User: The target is bacterial uroporphyrin-III C-methyltransferase.

Target sequence: MDRRNEMIKLKRAYEPASSDDGYRVLVDRLWPRGIAKANLKIDSWEKDLGPSTELRKWFGHDPERWSEFRRRYLHELDDPGKQPLLESLADRARHGTVTLIYSARDTEHNQAVVLKEALDRRIAPGTA

Starting nanobody, numbered sequentially along the chain: QLQLVESGGGLVQPGGSLRLSCEASGFTVSANSNYWYRQAPGKQRELVAFIRPDGSTNYADSVKGRFTISRDNAKNTVYLQMNSLRPEDTAIYYCVTVMFLRNSFTAYWGKGTPVTVSS

Here is the predicted structure of the unmutated complex.
Amino acid sequence: MDRRNEMIKLKRAYEPASSDDGYRVLVDRLWPRGIAKANLKIDSWEKDLGPSTELRKWFGHDPERWSEFRRRYLHELDDPGKQPLLESLADRARHGTVTLIYSARDTEHNQAVVLKEALDRRIAPGTA
Amino acid sequence: QLQLVESGGGLVQPGGSLRLSCEASGFTVSANSNYWYRQAPGKQRELVAFIRPDGSTNYADSVKGRFTISRDNAKNTVYLQMNSLRPEDTAIYYCVTVMFLRNSFTAYWGKGTPVTVSS
């Protein structure tokens, strides 16, 4: 694991919060099923950074659709209105840990993985 | 009502200087991060500089050493001092504030002010 990538961590909403998580950001467009709002420890809920409803439904967590989902979601994140929000999170990650909280069971093929990729590119000067 | 109004753009020769102003209303600039973005014709918007509440700053590599972001809290205004201007600095410049409200970040954009650097 590259130590640069530990500035942005991923954690399922169903796992316990840890002080090592730093700034905890929920990145699901919909609230995680089965968790009361009082019980999920998050610092912000950035539902508008998640994939569109249409893209989320099309993907349906199907691993065969992963490459196209990643491509389309990265394009959604290129929206000019999202750029200051992405930069704000990337800047916070330059100065501490940011943990993206998500509910999907597939830990390798979900929107948080793609969002981490987008943020890592902003954090790592000279590699973008 | 939250607004950002840019001014100070215009025509300038290469090597010249301009100071852009961004006056905020409805919120306090010093409590939020403030950004300058620019968009050249046919290009995507790009970050130029930003200033954090604690006063620390970041710059894009393309402007580092030539541009300075600052603010005047008494005037509730963010500035971008642009020195040693080049034709590639020609763009519409946008002031942006990211505010944290009700568990989320929201970006507020100004209308933009055009800058043309012509030979």

Expert: All structures and effects on binding discussed here are computed predictions, not measurements.

User: In the starting binder, our first baseline, Arg52 of CDR2 forms a salt bridge with target Asp91. Is the Arg52Ser design predicted to bind more strongly?

Expert: No, it is predicted to bind more weakly. No reliable pose emerges, but short, neutral serine cannot form a salt bridge, which probably contributes.

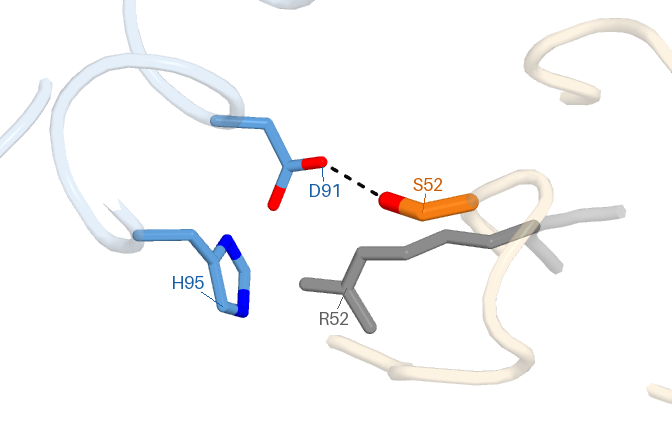
Arg52Ser near target Asp91 and His95, with the old side chain gray, the new one orange and target residues blue. Throughout, dashed lines are the polar contacts of just the one model drawn; only those that persist from model to model count as bonds in the text.

User: Binder Asn58 in CDR2 grazes target Asp91, and Phe100 in CDR3 rests on target Ser44. Do Asn58Lys and Phe100Val together make a weaker or stronger partner?

Expert: Weaker, the prediction suggests. The new contacts are uncertain. Valine may cover less of the target than the ring does, but either replacement could be responsible.

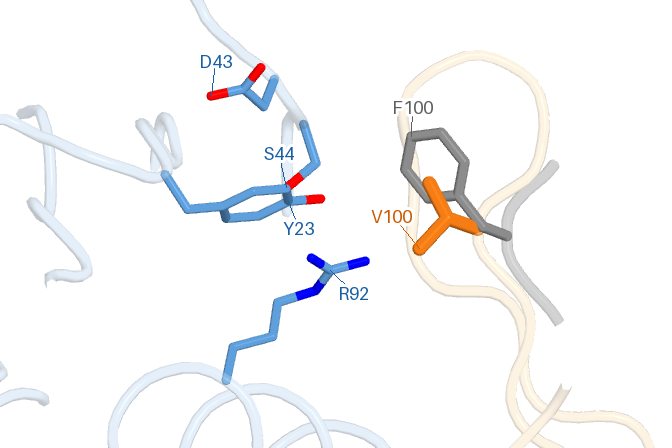
Phe100Val with target Tyr23, Asp43, Ser44 and Arg92.

User: Binder Arg52 pairs with target Asp91, while Ser104 in CDR3 hydrogen-bonds to target Glu46. Is Arg52His with Ser104His expected to enhance or reduce affinity?

Expert: It is expected to reduce it. The binder cannot be placed with confidence. Histidine is mostly neutral, shorter than arginine and bulkier than serine, so either polar contact might suffer.

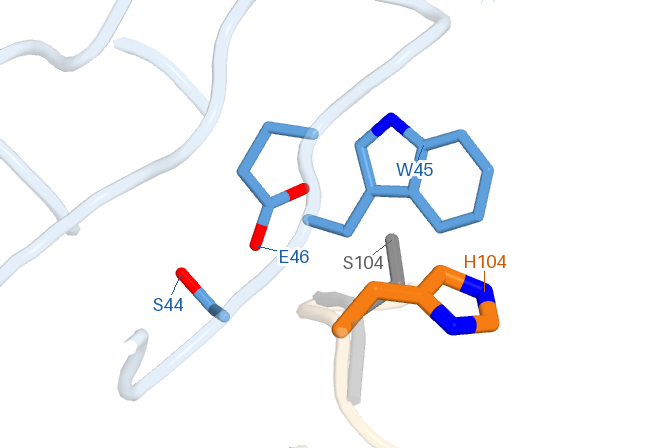
Ser104His with target Ser44, Trp45 and Glu46.

User: Thr106 in CDR3 only brushes target Leu85. Tell me whether Thr106Leu leaves binding better or worse than the baseline.

Expert: Worse, as modelled. There is no dependable pose, and that marginal contact does not explain the decline.

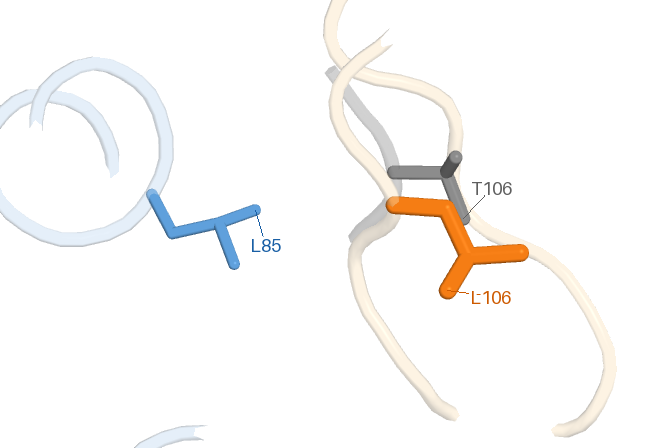
Thr106Leu beside target Leu85.

User: Ala107 in CDR3 lies against Pro84, in a target helix. Is the Ala107Leu design predicted to bind more strongly?

Expert: Yes, predicted binding is far stronger, and this becomes the baseline. Leucine keeps the Pro84 contact, and its larger hydrophobic side chain probably covers the proline ring more fully.

Other contacts shift too. Binder Tyr35 now meets target Pro84, and binder Arg52 gains a salt bridge to target Glu87, though it also approaches the target's like-charged Arg94. Binder Tyr37, Leu47 and Phe50 lose their packing against target Gln83, Glu87 and Asp91, respectively.

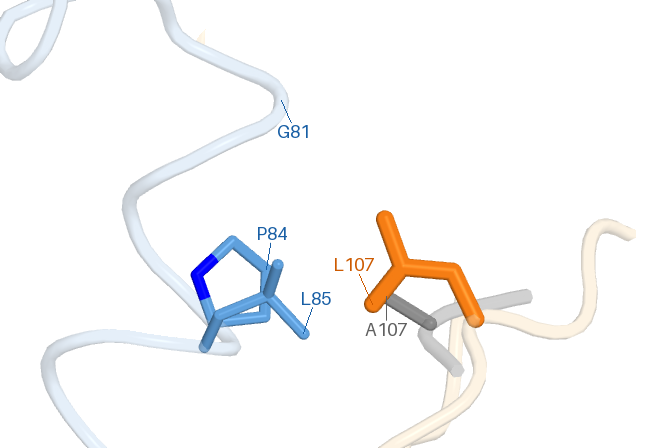
Ala107Leu with target Gly81, Pro84 and Leu85.

User: Binder Arg52 now pairs with target Glu87, and binder Phe100 still touches target Ser44. Do Arg52Asn and Phe100Val make a weaker or stronger partner?

Expert: Much weaker in the prediction, with no trustworthy pose. Losing the charge pair, the aromatic surface or both could account for it.

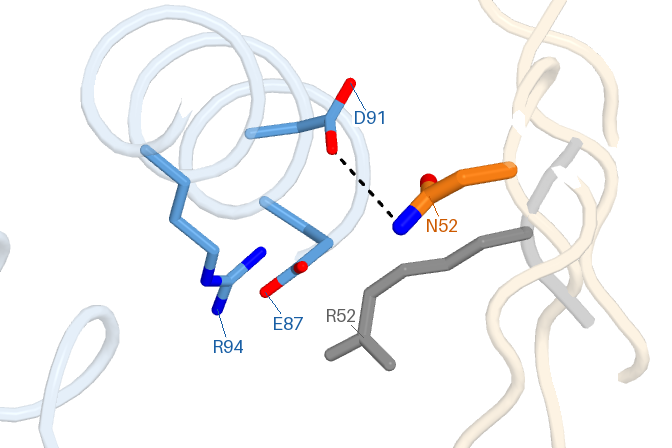
Arg52Asn with target Glu87, Asp91 and Arg94.

User: Asn103 in CDR3 makes a backbone-to-backbone hydrogen bond with Trp45, in a target loop. Is Asn103Gly expected to enhance or reduce affinity?

Expert: It is expected to enhance it, so Gly103 joins Leu107 in the baseline. The backbone bond persists, although binder Ser104 loses its hydrogen bond to target Glu46. The contacts do not explain the gain; glycine may let CDR3 turn with less strain.

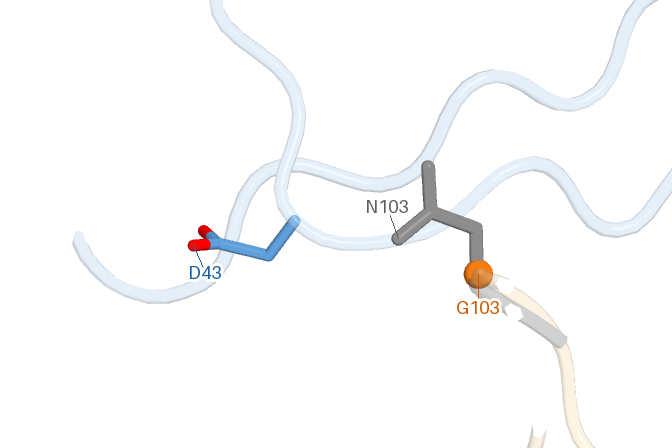
Asn103Gly beside target Asp43.

User: Binder Gly103 bonds to the backbone of target Trp45, and binder Leu107 covers target Pro84 and Leu85. Does Gly103Ile with Leu107Val leave binding better or worse?

Expert: Far worse, by prediction, and the bound arrangement is unclear. Branched isoleucine may restrict the loop, while valine may fall short of the helix. Their effects cannot be separated.

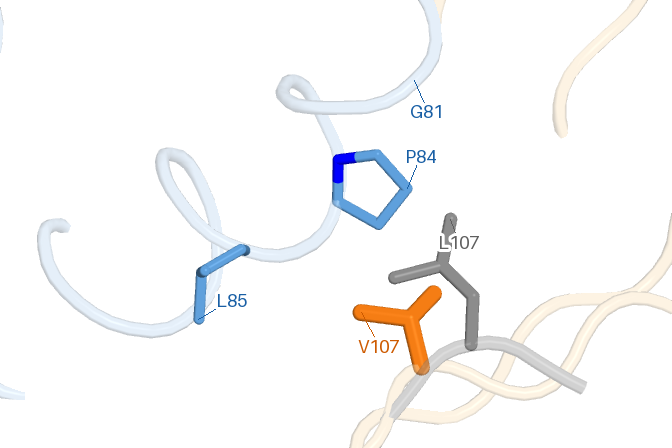
Leu107Val with target Gly81, Pro84 and Leu85.

User: Phe105 in CDR3 nestles against target Glu46, Ser88, Leu89 and Arg92, and its backbone hydrogen-bonds to that glutamate. Is Phe105Tyr predicted to strengthen binding?

Expert: No, it is predicted to weaken it greatly. The pose is uncertain, but tyrosine adds only a hydroxyl, suggesting that this site lacks room or a bonding partner for it.

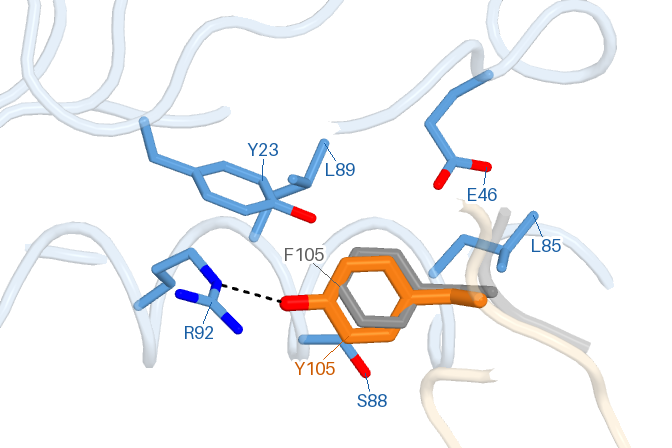
Phe105Tyr among target Tyr23, Glu46, Leu85, Ser88, Leu89 and Arg92.

User: Tyr35 in CDR1 touches target Pro84, and binder Phe105 sits between the target's loop and helix. Do Tyr35Leu and Phe105Val make a weaker or stronger partner?

Expert: Much weaker, as computed. No convincing pose results. Both side chains shrink, so packing could be lost at either site.

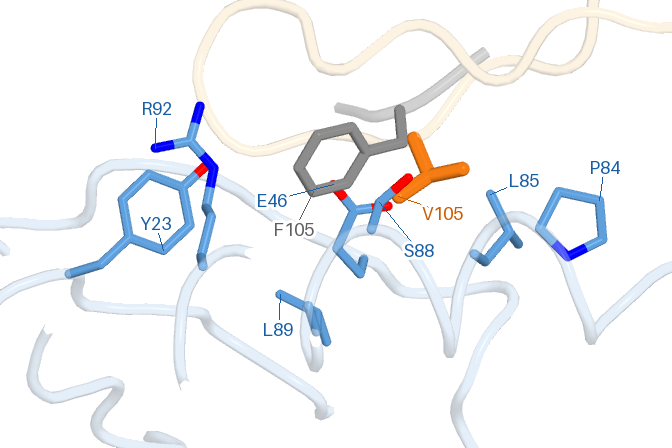
Phe105Val, laid onto the earlier design's pose, with target Tyr23, Glu46, Pro84, Leu85, Ser88, Leu89 and Arg92.

User: Take binder Tyr35 alone, with its contact to target Pro84. Is Tyr35Val expected to enhance or reduce affinity?

Expert: It is expected to reduce it. Valine still reaches the proline, but probably offers a poorer surface, since flat aromatic rings tend to stack well against proline.

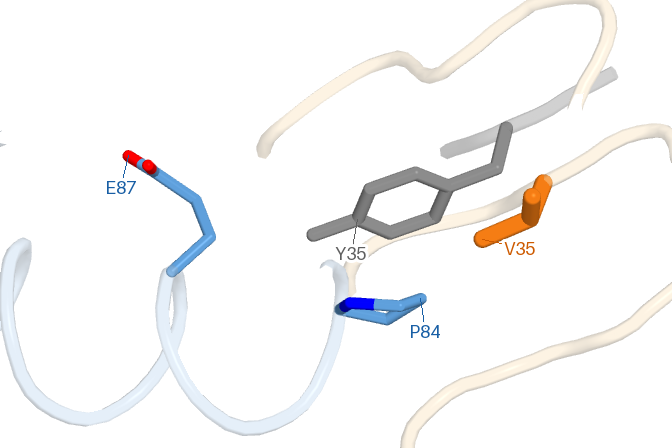
Tyr35Val with target Pro84 and Glu87.

User: Binder Asn58 now has no consistent target contact, while binder Gly103 bonds to the backbone of target Trp45. Tell me whether Asn58His with Gly103Leu leaves binding better or worse.

Expert: Far worse, as modelled. Yet binder Leu103 keeps the backbone bond and adds packing against target Ser44, and binder Ser104 regains its bond to target Glu46. These contacts do not explain the drop. Loop strain without glycine is plausible, though His58 may also contribute.

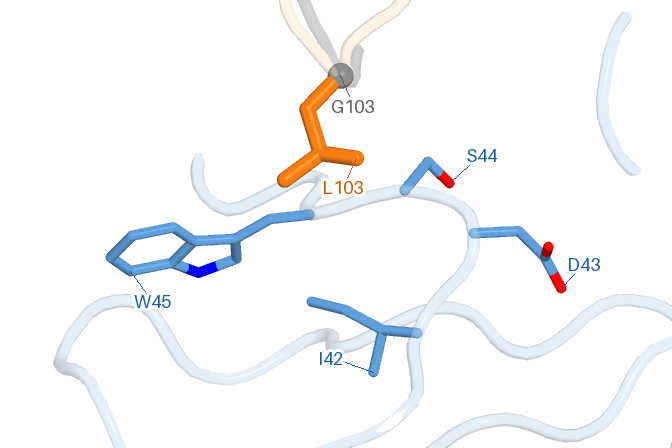
Gly103Leu with target Ile42, Asp43, Ser44 and Trp45.

User: Binder Phe105 contacts target Glu46, Ser88, Leu89 and Arg92. Is the Phe105Asn design predicted to bind more strongly?

Expert: No, predicted binding is far weaker. Its contacts cannot be assigned reliably, but small, polar asparagine is probably a poor match for target Leu89 and the neighboring nonpolar surface.

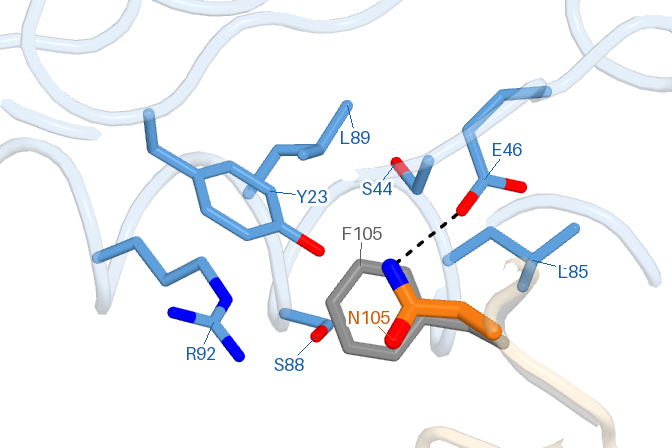
Phe105Asn among target Tyr23, Ser44, Glu46, Leu85, Ser88, Leu89 and Arg92.

User: Phe50 in CDR2 leans on target Glu87. Is the Phe50His design a weaker or stronger partner?

Expert: Much weaker, the prediction indicates. Histidine touches the same glutamate, so contacts alone give no explanation. The more hydrophobic phenyl ring may better suit the glutamate's carbon stem.

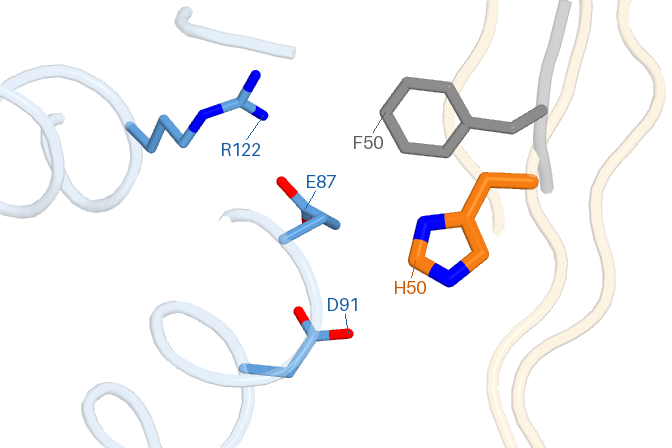
Phe50His with target Glu87, Asp91 and Arg122.

User: In CDR3, Met99 makes no stable target contact, while Phe105 meets target Glu46, Ser88, Leu89 and Arg92. Is Met99Leu with Phe105Leu expected to enhance or reduce affinity?

Expert: It is expected to enhance it, and both replacements enter the baseline. Binder Leu105 keeps the backbone bond to target Glu46 and the packing against Glu46, Ser88 and Leu89, but no longer reaches Arg92. Leucine may fit this site more comfortably, or binder Leu99 may help shape the loop. Neither can be credited alone.

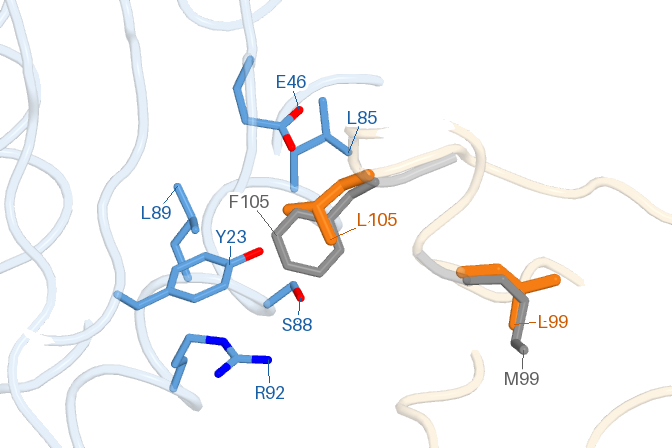
Phe105Leu and Met99Leu with target Tyr23, Glu46, Leu85, Ser88, Leu89 and Arg92.

User: Pro53 in CDR2 has no lasting contact with the target. Does Pro53Ile leave binding better or worse?

Expert: Neither; predicted binding is about equal, and the baseline keeps proline. Isoleucine does not engage the target either, which probably explains the tolerance.

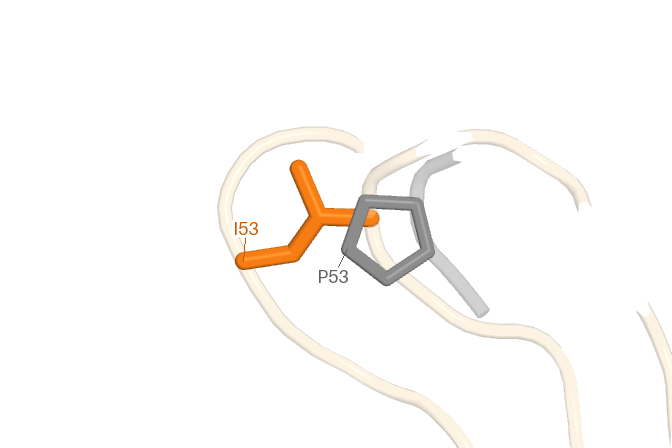
Pro53Ile, with no target residue close enough to be drawn.

User: Which design ranks highest overall?

Expert: The one carrying Met99Leu, Asn103Gly, Phe105Leu and Ala107Leu. It is predicted to bind far better than the starting nanobody, with moderate confidence in the modelled interface.

Its sequence: QLQLVESGGGLVQPGGSLRLSCEASGFTVSANSNYWYRQAPGKQRELVAFIRPDGSTNYADSVKGRFTISRDNAKNTVYLQMNSLRPEDTAIYYCVTVLFLRGSLTLYWGKGTPVTVSS

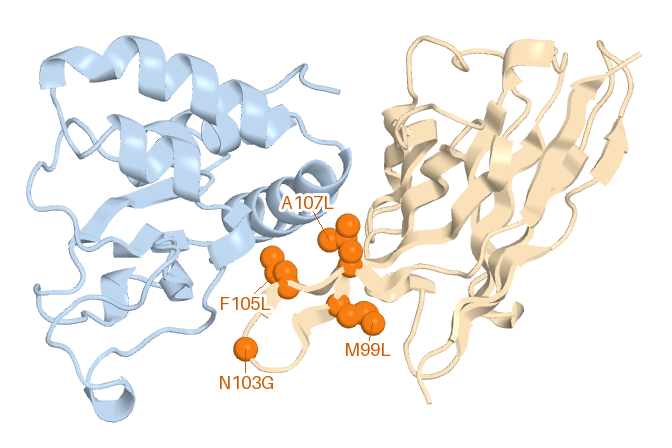
The whole final complex, with the target pale blue, the binder pale orange and side chains that differ from the start as orange spheres.

User: What does this target want from a binder?

Expert: The predictions favor hydrophobic coverage of the helix around target Pro84. Binder Leu107 has the clearest support and contacts target Gly81, Pro84 and Leu85. Binder Tyr35, Val98 and framework Tyr37 also surround that proline, with tyrosine preferred over valine at 35. Further along, target Glu87 is met by binder Phe50 and positively charged Arg52.

At the target's loop, they favor backbone hydrogen bonds from binder Gly103 to target Trp45 and from binder position 105 to target Glu46, with binder Phe100 against target Ser44. Position 105 appears to need a sizeable nonpolar side chain: phenylalanine, or leucine as seen alongside Leu99.

In the binder, the predictions argue against tyrosine or asparagine at 105, histidine at 50, leucine at 106 and removing the charge at 52. Bulky residues at 103 and valine at 100, 105 or 107 also look unfavorable, though that evidence comes only from paired replacements.